# Antibody Fv mutants against flagellar assembly factor FliW

The antibody covered a patch of FliW, a flagellar assembly factor from Ignavibacteria, built from three segments: a strand running into an acidic loop, a turn between two strands, and a loop leading into a helix.

Target sequence: MSDIKEIKFNLIKVTTEQFAALDIPTEDQKIVFNSSFKFGLSFEEKRIGVFTNFSYLTDKMPFLLLESGCHFTIEEDYWDKISNKETKSALLPKGFVSHLLMLSVGTARGILHAKTENTPYNEFIIPLINVTEAVKADIELSDNREIK

Starting Fv: VH: EVQLQQSGPELVQPGASVKISCKTSGYPFDKLTIHWVKQSHGKSLEWIGGIATYFGEASYKQSFKDKATLTVDKSSSTAYMELNSLTSEDSAVYYCATSNLRYWGQGTLVTVSA VL: DILLTQSPAILSVSPGERVSFSCRASQSIKMHLHWFQQRINGSPRLLIEYIKRSASGIPSRFSGSGSGTDFTLTINSVESEDIADYYCQQSRRRPYTFGSGTKLEIK

Structure prediction before any mutation:
């Protein structure tokens, strides 16, 4: 069994923060897609939360919404490389952040499929996200007790 | 839990107007469409119209365009339907319902009598 | 406007029987067909959305099937609390329309 010991992290929890499916637009209405991403840190628990928010709107009225969270623990060796005990913060390399975001977008796409199966909303697919464009620099996170 | 609470029954004279309220709770009001449905005694349900709460933009079944006016008050999370020029044919129970007709108010009886 | 024709107007069955309600649309409404229950003096209650997806809290004895123009609501084993009127409703095109309803009676 192959182990990737150098970068050890585990997805330990998946959450649905919000889901709503509202009146579906008619075929002639213009649809707008919005996305946003948020990161959180629990320093004591060595946890990083990645929250992805996706929405579909017509005329600024939302009709399909999903916010989901992927919660990761970080193995001690890698945690020691990225953390600062004095400031209770972590500096996440952009490559690592991009990797976590890619996993989280994929998870959100699967959640949306499951939530909308056997409805007309199932046609709406979270598009491919260019994570290298979304994450251009290393990210410093400070402790956020909401992630516990 | 999404809940819709409607105003109480109305007994009114022909030619008058009535304004029915529908207060919502349990979901962000500005993300909903509120639909209104008429049910005359012993008859099926008839969609009157719906109002997109964000812009206050209403759409109506053609037969109700001159009868009903839909409005919202975002600050109180309340939708309203005003029925004008009432006749005995307007006597019915009126319901409000959320997007997808998923949650319904308890209904408001309107009785138009001489 | 899209006409929804429900049949029969009245179903009279014994407790425990399987019963089916028919709804036919005057034109294709794809999967935009929904079923409602209304008990006497009650508000309409969403049972099934988009042909076969059960609403929250609906007993598993209720199921839906069909496609396009022909739709069926089924109660696998009727219980006394199922005495009500049943309506189909389409959301494919505005104005939204309801069927005339089927009354379920228990012998």
């Amino acid at each position: 069994m192959s182990d990737i010991k150098e970068i050890k992290f585990n997805l330990i929890k998946v959450t649905t923060e919000q889901f709503a499916a509202l009146d579906i637009p008619t075929e002639d209405q213009k649809i707008v897609f919005n996305s946003s991403f948020k990161f959180g840190l629990s320093f004591e628990e060595k946890r990083i939360g990645v929250f992805t928010n996706f929405s579909y709107l017509t005329d600024k009225m939302p009709f399909l919404l999903l916010e989901s969270g992927c919660h990761f623990t970080i193995e001690e060796d890698y945690w020691d490389k990225i953390s600062n005990k004095e400031t209770k913060s972590a500096l996440l390399p952009k490559g690592f952040v991009s990797h976590l975001l890619m996993l989280s977008v994929g998870t959100a796409r699967g959640i949306l499929h499951a939530k909308t199966e056997n409805t007309p909303y199932n046609e709406f697919i979270i598009p491919l996200i260019n994570v290298t464009e979304a994450v251009k620099a290393d990210i410093e996170l400070s402790d956020n007790r909401e992630i516990k | 839990e999404v809940q819709l609470q409607q105003s109480g029954p109305e007994l009114v004279q022909p030619g008058a107007s009535v304004k029915i309220s529908c207060k919502t709770s349990g979901y962000p009001f500005d993300k909903l469409t509120i639909h209104w449905v008429k049910q005359s005694h012993g008859k099926s349900l008839e969609w009157i119209g719906g109002i997109a709460t964000y812009f206050g933009e209403a759409s109506y079944k053609q037969s109700f365009k001159d009868k009903a006016t839909l409005t919202v008050d975002k600050s109180s999370s309340t939708a309203y339907m005003e029925l004008n020029s009432l006749t005995s044919e307007d006597s019915a129970v009126y319901y409000c319902a959320t997007s997808n007709l998923r949650y319904w108010g308890q209904g408001t009886l309107v009785t138009v009598s001489a | 406007d899209i006409l929804l024709t429900q049949s029969p107007a009245i179903l009279s069955v014994s407790p425990g029987e399987r019963v089916s309600f028919s709804c036919r649309a005057s034109q294709s409404i794809k999967m935009h067909l929904h079923w409602f229950q209304q008990r006497i003096n009650g508000s309409p209650r969403l049972l099934i959305e988009y042909i076969k997806r059960s609403a929250s809290g609906i007993p598993s004895r209720f199921s839906g099937s069909g496609s396009g123009t022909d739709f069926t609501l089924t109660i696998n084993s009727v219980e006394s609390e199922d005495i009500a009127d049943y309506y189909c409703q389409q959301s494919r095109r505005r104005p939204y329309t309801f069927g005339s309803g089927t009354k379920l009676e228990i012998k």

Numbering runs sequentially along each chain and follows no antibody scheme. On the target, the three segments spanned roughly Gln18 to Gln29, Leu57 to Leu65, and Asn118 to Glu123. Every structure and binding effect here is a prediction model's presumably reasonable guess, and none was measured.

## 1. Heavy-chain Asn100 and light-chain Tyr96

Changing heavy-chain asparagine 100 to leucine and light-chain tyrosine 96 to tryptophan rendered the binder less potent in the prediction. Asn100, in CDR-H3, had hydrogen-bonded to target Ala21, Asp23 and Tyr121, while Tyr96 only grazed Asp23. A leucine side chain cannot form hydrogen bonds, but the mutant could not be placed reliably, so the cause remained uncertain. The starting design stayed the running best.

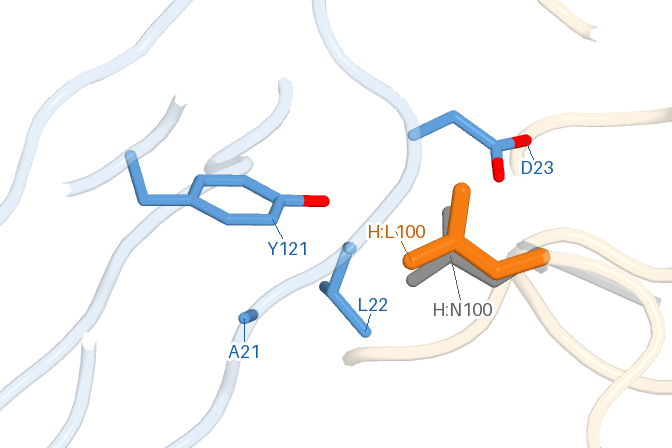
Heavy-chain asparagine 100 (gray) to leucine (orange), with target Ala21, Leu22, Asp23 and Tyr121 in blue. Throughout, dashed lines are the polar contacts of just the one model drawn; a bond that most other predictions lack is treated as absent in the text.

## 2. Light-chain Ala55

After light-chain alanine 55 was changed to leucine, the predicted affinity was about the same. Neither side chain made lasting contact with the target from this CDR-L2 position. Heavy-chain Arg102 lost its hydrogen bond to the target Ala21 backbone at no evident cost, and the substitution was not kept.

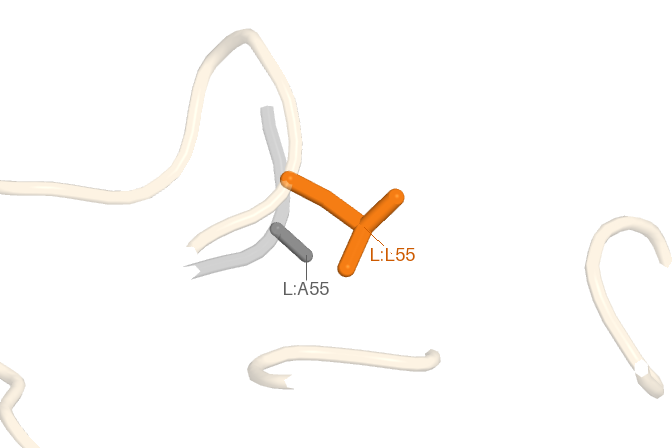
Light-chain alanine 55 to leucine, with no target residue near enough to draw.

## 3. Heavy-chain Lys31 and Leu32

The predicted affinity class for heavy-chain lysine 31 to phenylalanine with leucine 32 to phenylalanine was compromised. In CDR-H1, Lys31 had rested on target Pro62, whereas Phe31 only brushed Gln18 and Leu22. Position 32 lost its faint contact with target Met61, so neither ring found a firm seat.

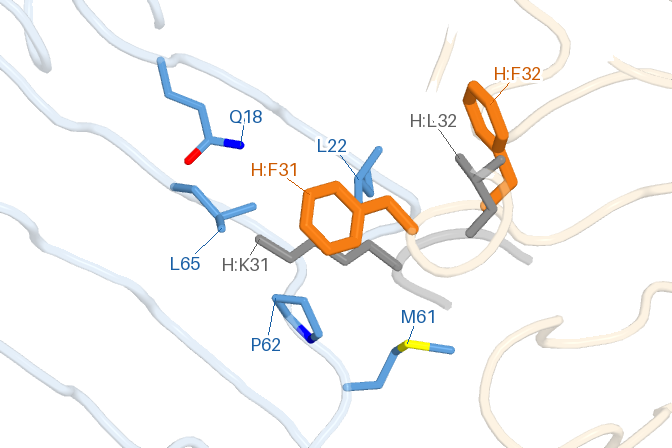
Heavy-chain lysine 31 and leucine 32, each to phenylalanine, with target Gln18, Leu22, Met61, Pro62 and Leu65.

## 4. Heavy-chain Thr33 and Tyr54

Changing heavy-chain threonine 33 to serine and tyrosine 54 to phenylalanine made the modelled binder less potent. Ser33 hydrogen-bonded to target Asp23, which threonine had hardly reached, but Phe54 lost the tyrosine's packing against target Lys60 and Met61. That loss may have outweighed the new bond.

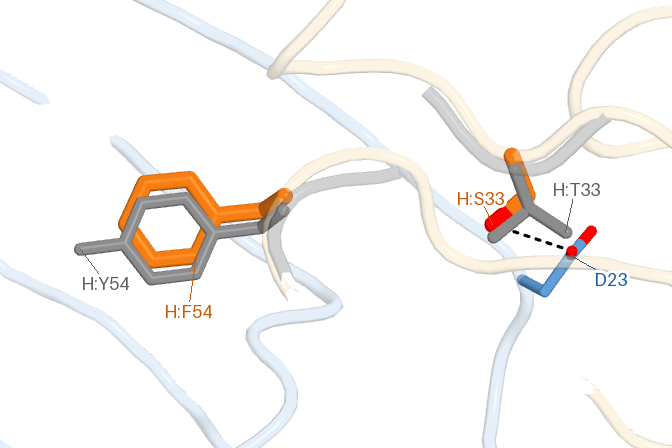
Heavy-chain tyrosine 54 to phenylalanine and threonine 33 to serine, with target Asp23 and the old binder overlaid on the new pose.

## 5. Heavy-chain Ala52 and Tyr54

After heavy-chain alanine 52 went to glycine and tyrosine 54 to arginine, the computed affinity was higher. In CDR-H2, Gly52 kept little of alanine's contact with target Met61. Arg54 lay against Met61, reached Pro62 and hydrogen-bonded to the Lys60 backbone. Its long stem and polar tip plausibly suited this turn, although the two substitutions were not separated. Despite lost CDR-H3 contacts with target Ala21 and Leu22, this mutant became the running best.

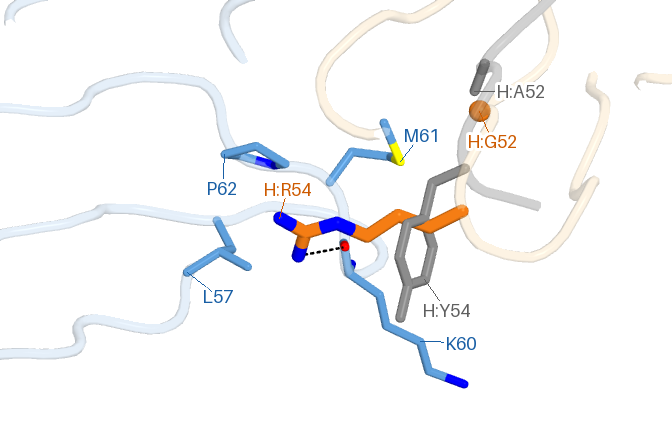
Heavy-chain tyrosine 54 to arginine and alanine 52 to glycine, with target Leu57, Lys60, Met61 and Pro62.

## 6. Heavy-chain Lys31 and Phe55

For heavy-chain lysine 31 to tyrosine with phenylalanine 55 to leucine, predicted affinity was classed as improved. Position 31 still packed against target Pro62 and Leu65, and position 55 against Lys60, so the contacts did not explain the gain. A tyrosine ring may have matched the nonpolar pair better than lysine did. Both substitutions were carried forward.

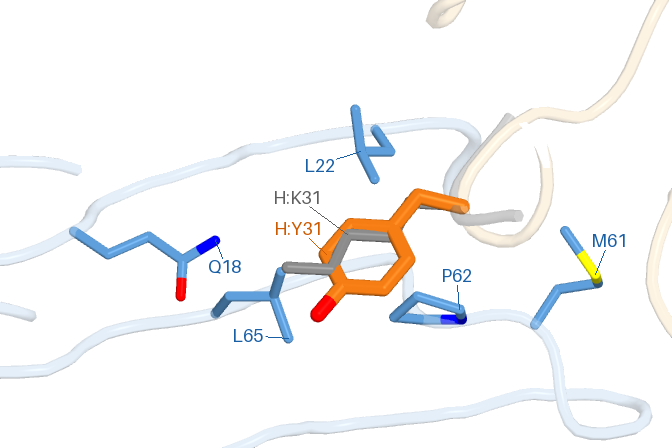
Heavy-chain lysine 31 to tyrosine, with target Gln18, Leu22, Met61, Pro62 and Leu65.

## 7. Heavy-chain Leu32 and Arg54

Changing heavy-chain leucine 32 to tyrosine and arginine 54 to tyrosine was predicted to render the binder far less potent. Position 32 still only grazed target Met61. Tyr54 leaned on target Lys60 but lacked arginine's backbone hydrogen bond and its packing on Met61 and Pro62. Heavy-chain Glu57 also came close to target Asp59, possibly adding repulsion.

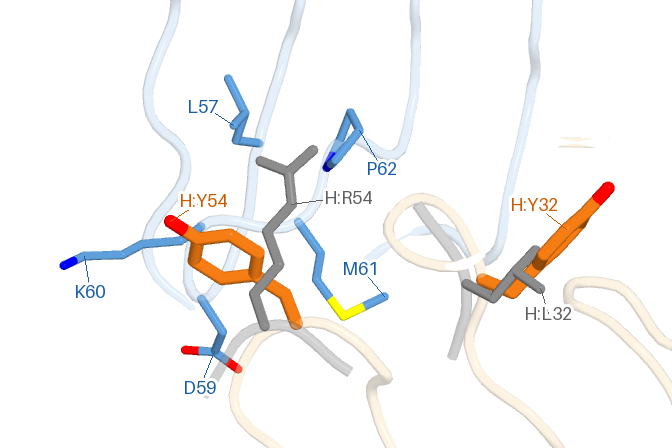
Heavy-chain arginine 54 and leucine 32, each to tyrosine, with target Asp59, Lys60, Met61 and Pro62.

## 8. Light-chain Tyr50

After light-chain tyrosine 50 was changed to phenylalanine, the expected affinity was higher. This CDR-L2 ring stayed on target Pro120 and Tyr121 and traded Thr119 for Ile24, suggesting that it settled into a more hydrophobic spot without its hydroxyl. Heavy-chain Tyr27 and Asn100 gained contacts with target Leu22, while heavy-chain Arg54 lost its hydrogen bond to Lys60. The mutant became the running best.

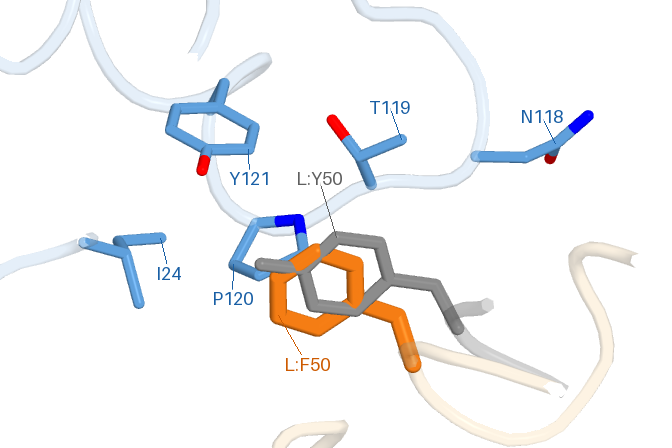
Light-chain tyrosine 50 to phenylalanine, with target Ile24, Thr119, Pro120 and Tyr121.

## 9. Light-chain Arg53

For light-chain arginine 53 to tyrosine, the modelled affinity was compromised. Arginine had packed on target Thr119 alone, and tyrosine spread over Asn118, Thr119 and Pro120. Light-chain Met31, however, lost its hold on the latter two, so the ring may have displaced a useful neighbour.

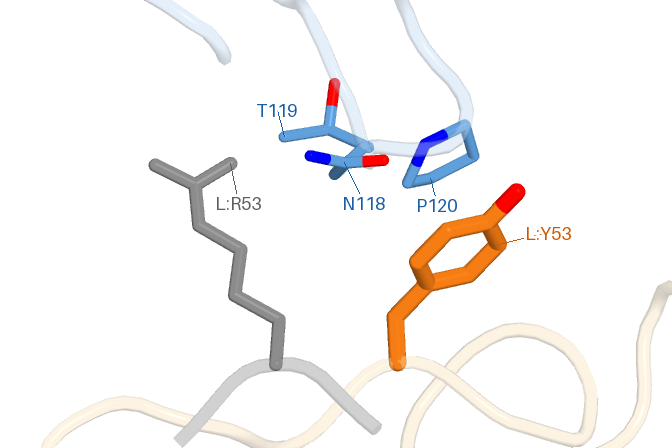
Light-chain arginine 53 to tyrosine, with target Asn118, Thr119 and Pro120.

## 10. Heavy-chain Asp30 and Asn100

Changing heavy-chain aspartate 30 to alanine and asparagine 100 to aspartate left the binder far less potent in the model. Position 30 remained marginal, skimming target Met61 and Pro62. Asp100 lost asparagine's hydrogen bonds to target Tyr121 and the Leu22 and Ile24 backbone, and set a negative charge beside Asp23. Trading a hydrogen-bond donor for a repelling charge was the likely cause.

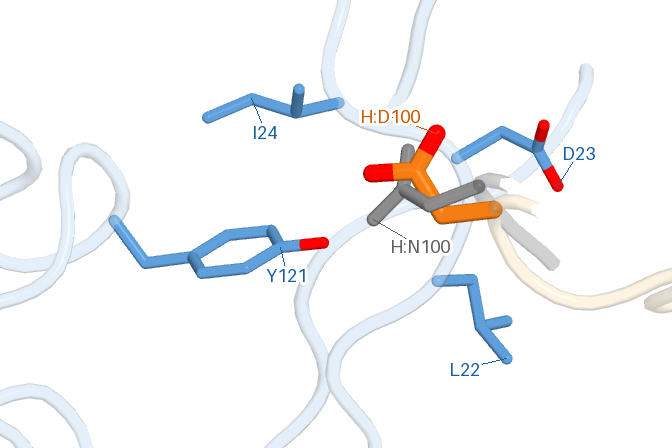
Heavy-chain asparagine 100 to aspartate, with target Leu22, Asp23, Ile24 and Tyr121.

## 11. Heavy-chain Gly52 and Asn100

After heavy-chain glycine 52 went to asparagine and asparagine 100 to glutamine, the predicted affinity was much lower. Asn52 gained packing on target Met61 and a hydrogen bond to the Asp59 backbone. Gln100 kept the bonds to target Asp23 and Ile24 but lost those to Leu22 and Tyr121, and heavy-chain Ser99 lost its bond to Asp23. One extra methylene may have pushed the amide out of register.

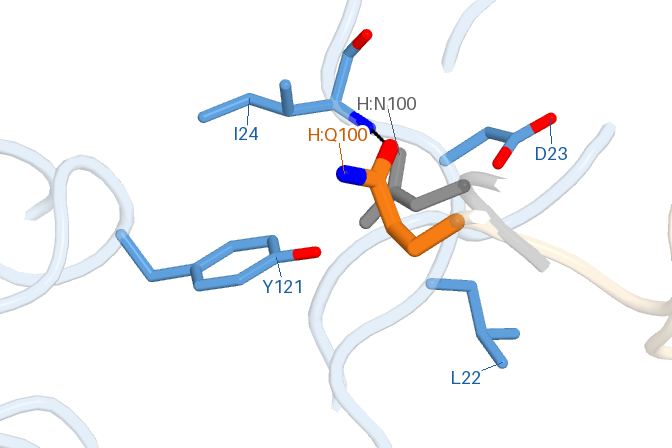
Heavy-chain asparagine 100 to glutamine, with target Leu22, Asp23, Ile24 and Tyr121.

## 12. Heavy-chain Arg54 and light-chain Lys52

For heavy-chain arginine 54 to tyrosine with light-chain lysine 52 to methionine, computed affinity was severely compromised. Tyr54 lay on target Lys60 and Met61 without reaching Pro62, and heavy-chain Leu55 came off Lys60. Met52 retained only a trace of lysine's contact with target Asn118. Either substitution could have contributed.

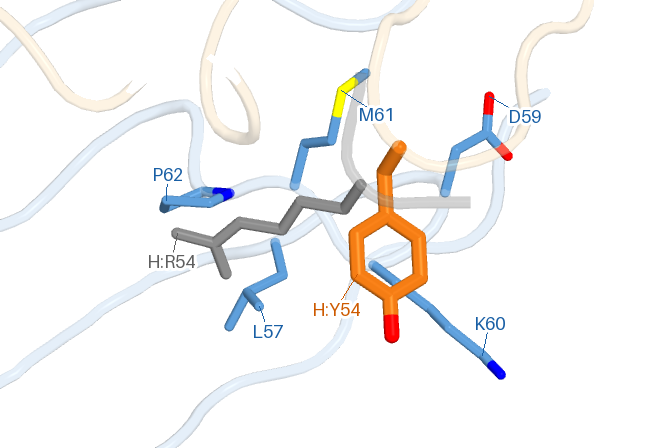
Heavy-chain arginine 54 to tyrosine, with target Asp59, Lys60, Met61 and Pro62.

## 13. Heavy-chain Asn100 and light-chain Arg92

Changing heavy-chain asparagine 100 to tyrosine and light-chain arginine 92 to asparagine rendered predicted binding far weaker. Tyr100 pressed against target Asp23 with none of asparagine's hydrogen bonds. In CDR-L3, Arg92 had held target Glu27 through a salt bridge, packing and a backbone hydrogen bond, whereas Asn92 scarcely touched it. A new salt bridge from light-chain Lys30 to Glu27 apparently could not compensate.

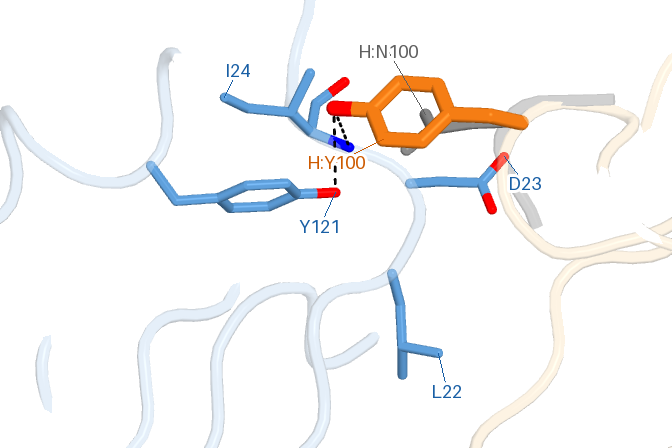
Heavy-chain asparagine 100 to tyrosine, with target Leu22, Asp23, Ile24 and Tyr121.

## 14. Heavy-chain Arg54 and Ser99

After heavy-chain arginine 54 went to tyrosine and serine 99 to proline, the modelled affinity was much lower. Tyr54 again covered target Lys60 and Met61 and missed Pro62. Pro99 packed against target Leu22 but lost serine's backbone hydrogen bond to Asp23, perhaps because proline constrains the backbone and has no amide hydrogen.

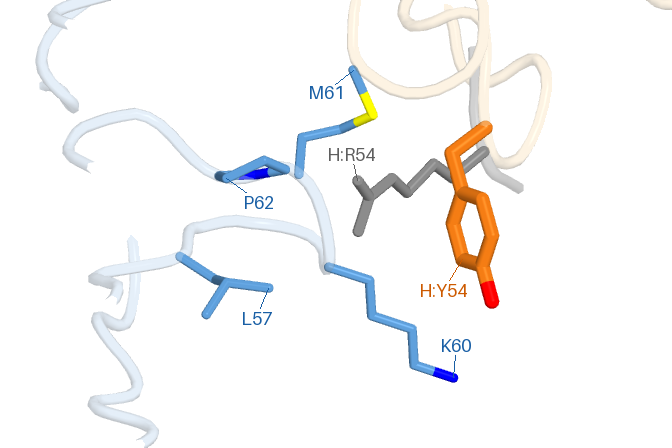
Heavy-chain arginine 54 to tyrosine, with target Leu57, Lys60, Met61 and Pro62.

## 15. Heavy-chain Leu55

The predicted affinity class for heavy-chain leucine 55 to valine was essentially unaltered. Both side chains rested against target Lys60, suggesting that a smaller aliphatic group was enough for this contact. The running best kept leucine.

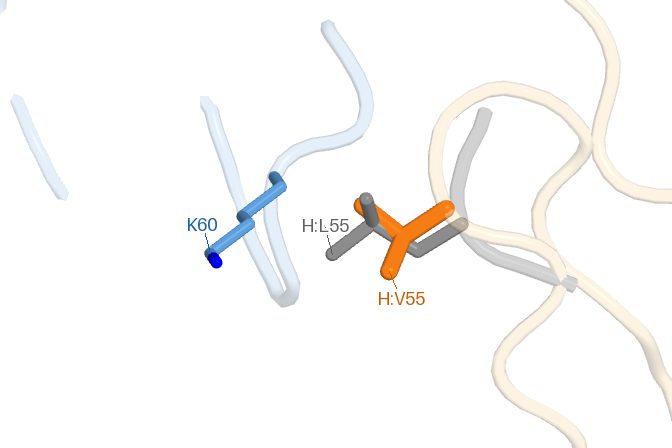
Heavy-chain leucine 55 to valine, with target Lys60.

## 16. Heavy-chain Ser99 and light-chain Phe50

Changing heavy-chain serine 99 to leucine and light-chain phenylalanine 50 to methionine made the binder less potent in the prediction. Leu99 preserved the backbone bond to target Asp23 and added packing on Leu22. Met50 kept target Pro120 but lost Ile24 and Tyr121, so a flexible chain probably filled this spot less well than a flat ring.

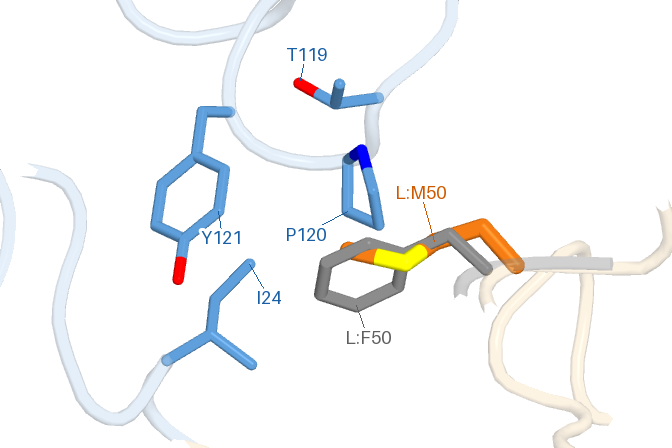
Light-chain phenylalanine 50 to methionine, with target Ile24, Thr119, Pro120 and Tyr121.

## 17. Heavy-chain Asp30 and Asn100

After heavy-chain aspartate 30 went to serine and asparagine 100 to aspartate, the expected affinity was lower. Ser30, like aspartate, only skimmed target Met61 and Pro62. Asp100 again faced the like charge of target Asp23 and lost the bonds to Leu22, Ile24 and Tyr121. The contacts did not explain why the drop was smaller than with Ala30.

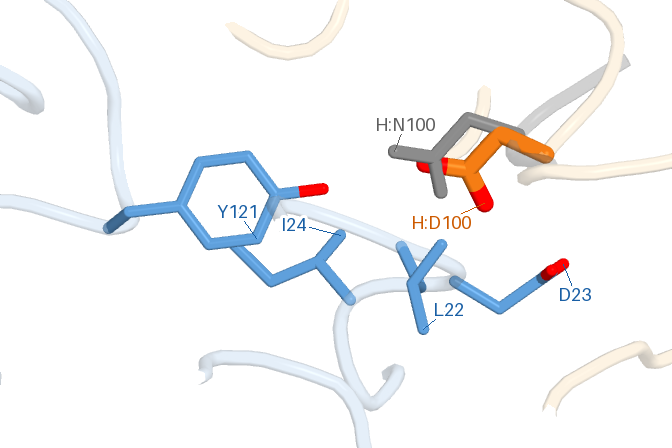
Heavy-chain asparagine 100 to aspartate, with target Leu22, Asp23, Ile24 and Tyr121.

## The overall best and what the predictions favored

Mutant 8 was the overall best, with a confidently modelled interface and far better predicted binding than the start. It carried heavy-chain lysine 31 to tyrosine, alanine 52 to glycine, tyrosine 54 to arginine and phenylalanine 55 to leucine, plus light-chain tyrosine 50 to phenylalanine.

Final Fv: VH: EVQLQQSGPELVQPGASVKISCKTSGYPFDYLTIHWVKQSHGKSLEWIGGIGTRLGEASYKQSFKDKATLTVDKSSSTAYMELNSLTSEDSAVYYCATSNLRYWGQGTLVTVSA VL: DILLTQSPAILSVSPGERVSFSCRASQSIKMHLHWFQQRINGSPRLLIEFIKRSASGIPSRFSGSGSGTDFTLTINSVESEDIADYYCQQSRRRPYTFGSGTKLEIK

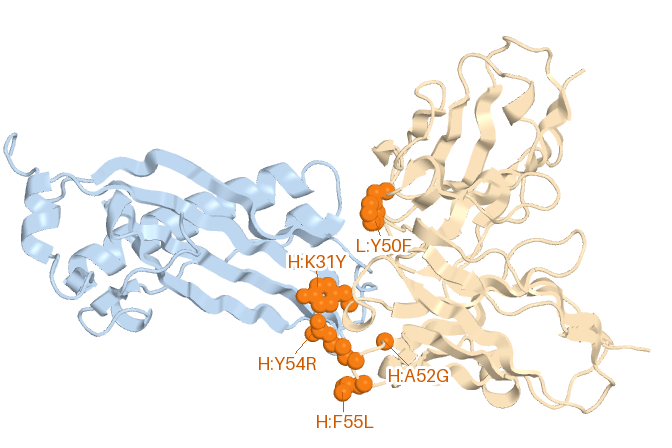
The whole final complex, with the target pale blue, the binder pale orange and the side chains that differ from the start as orange spheres.

At the target's acidic loop, the predictions favored a short, neutral amide at heavy-chain 100, bonding to the loop backbone and to target Tyr121. Heavy-chain His35 and the Ser99 backbone held target Asp23, while light-chain Arg92 and Arg93 supplied positive charge opposite Glu27.

Around the target's turn, they favored heavy-chain Arg54 lying across Met61 and Pro62, accompanied by glycine at 52, tyrosine at 31 and leucine or valine at 55. Among target Ile24, Pro120 and Tyr121, they favored a plain aromatic ring at light-chain 50, the only gain traced to a single substitution.

The predictions argued against acidic, longer or hydrophobic side chains at heavy-chain 100 and aromatic ones at heavy-chain 54, both inferred from recurring losses in paired substitutions. They also disfavored tyrosine at light-chain 53, where added contact came at a neighbour's expense.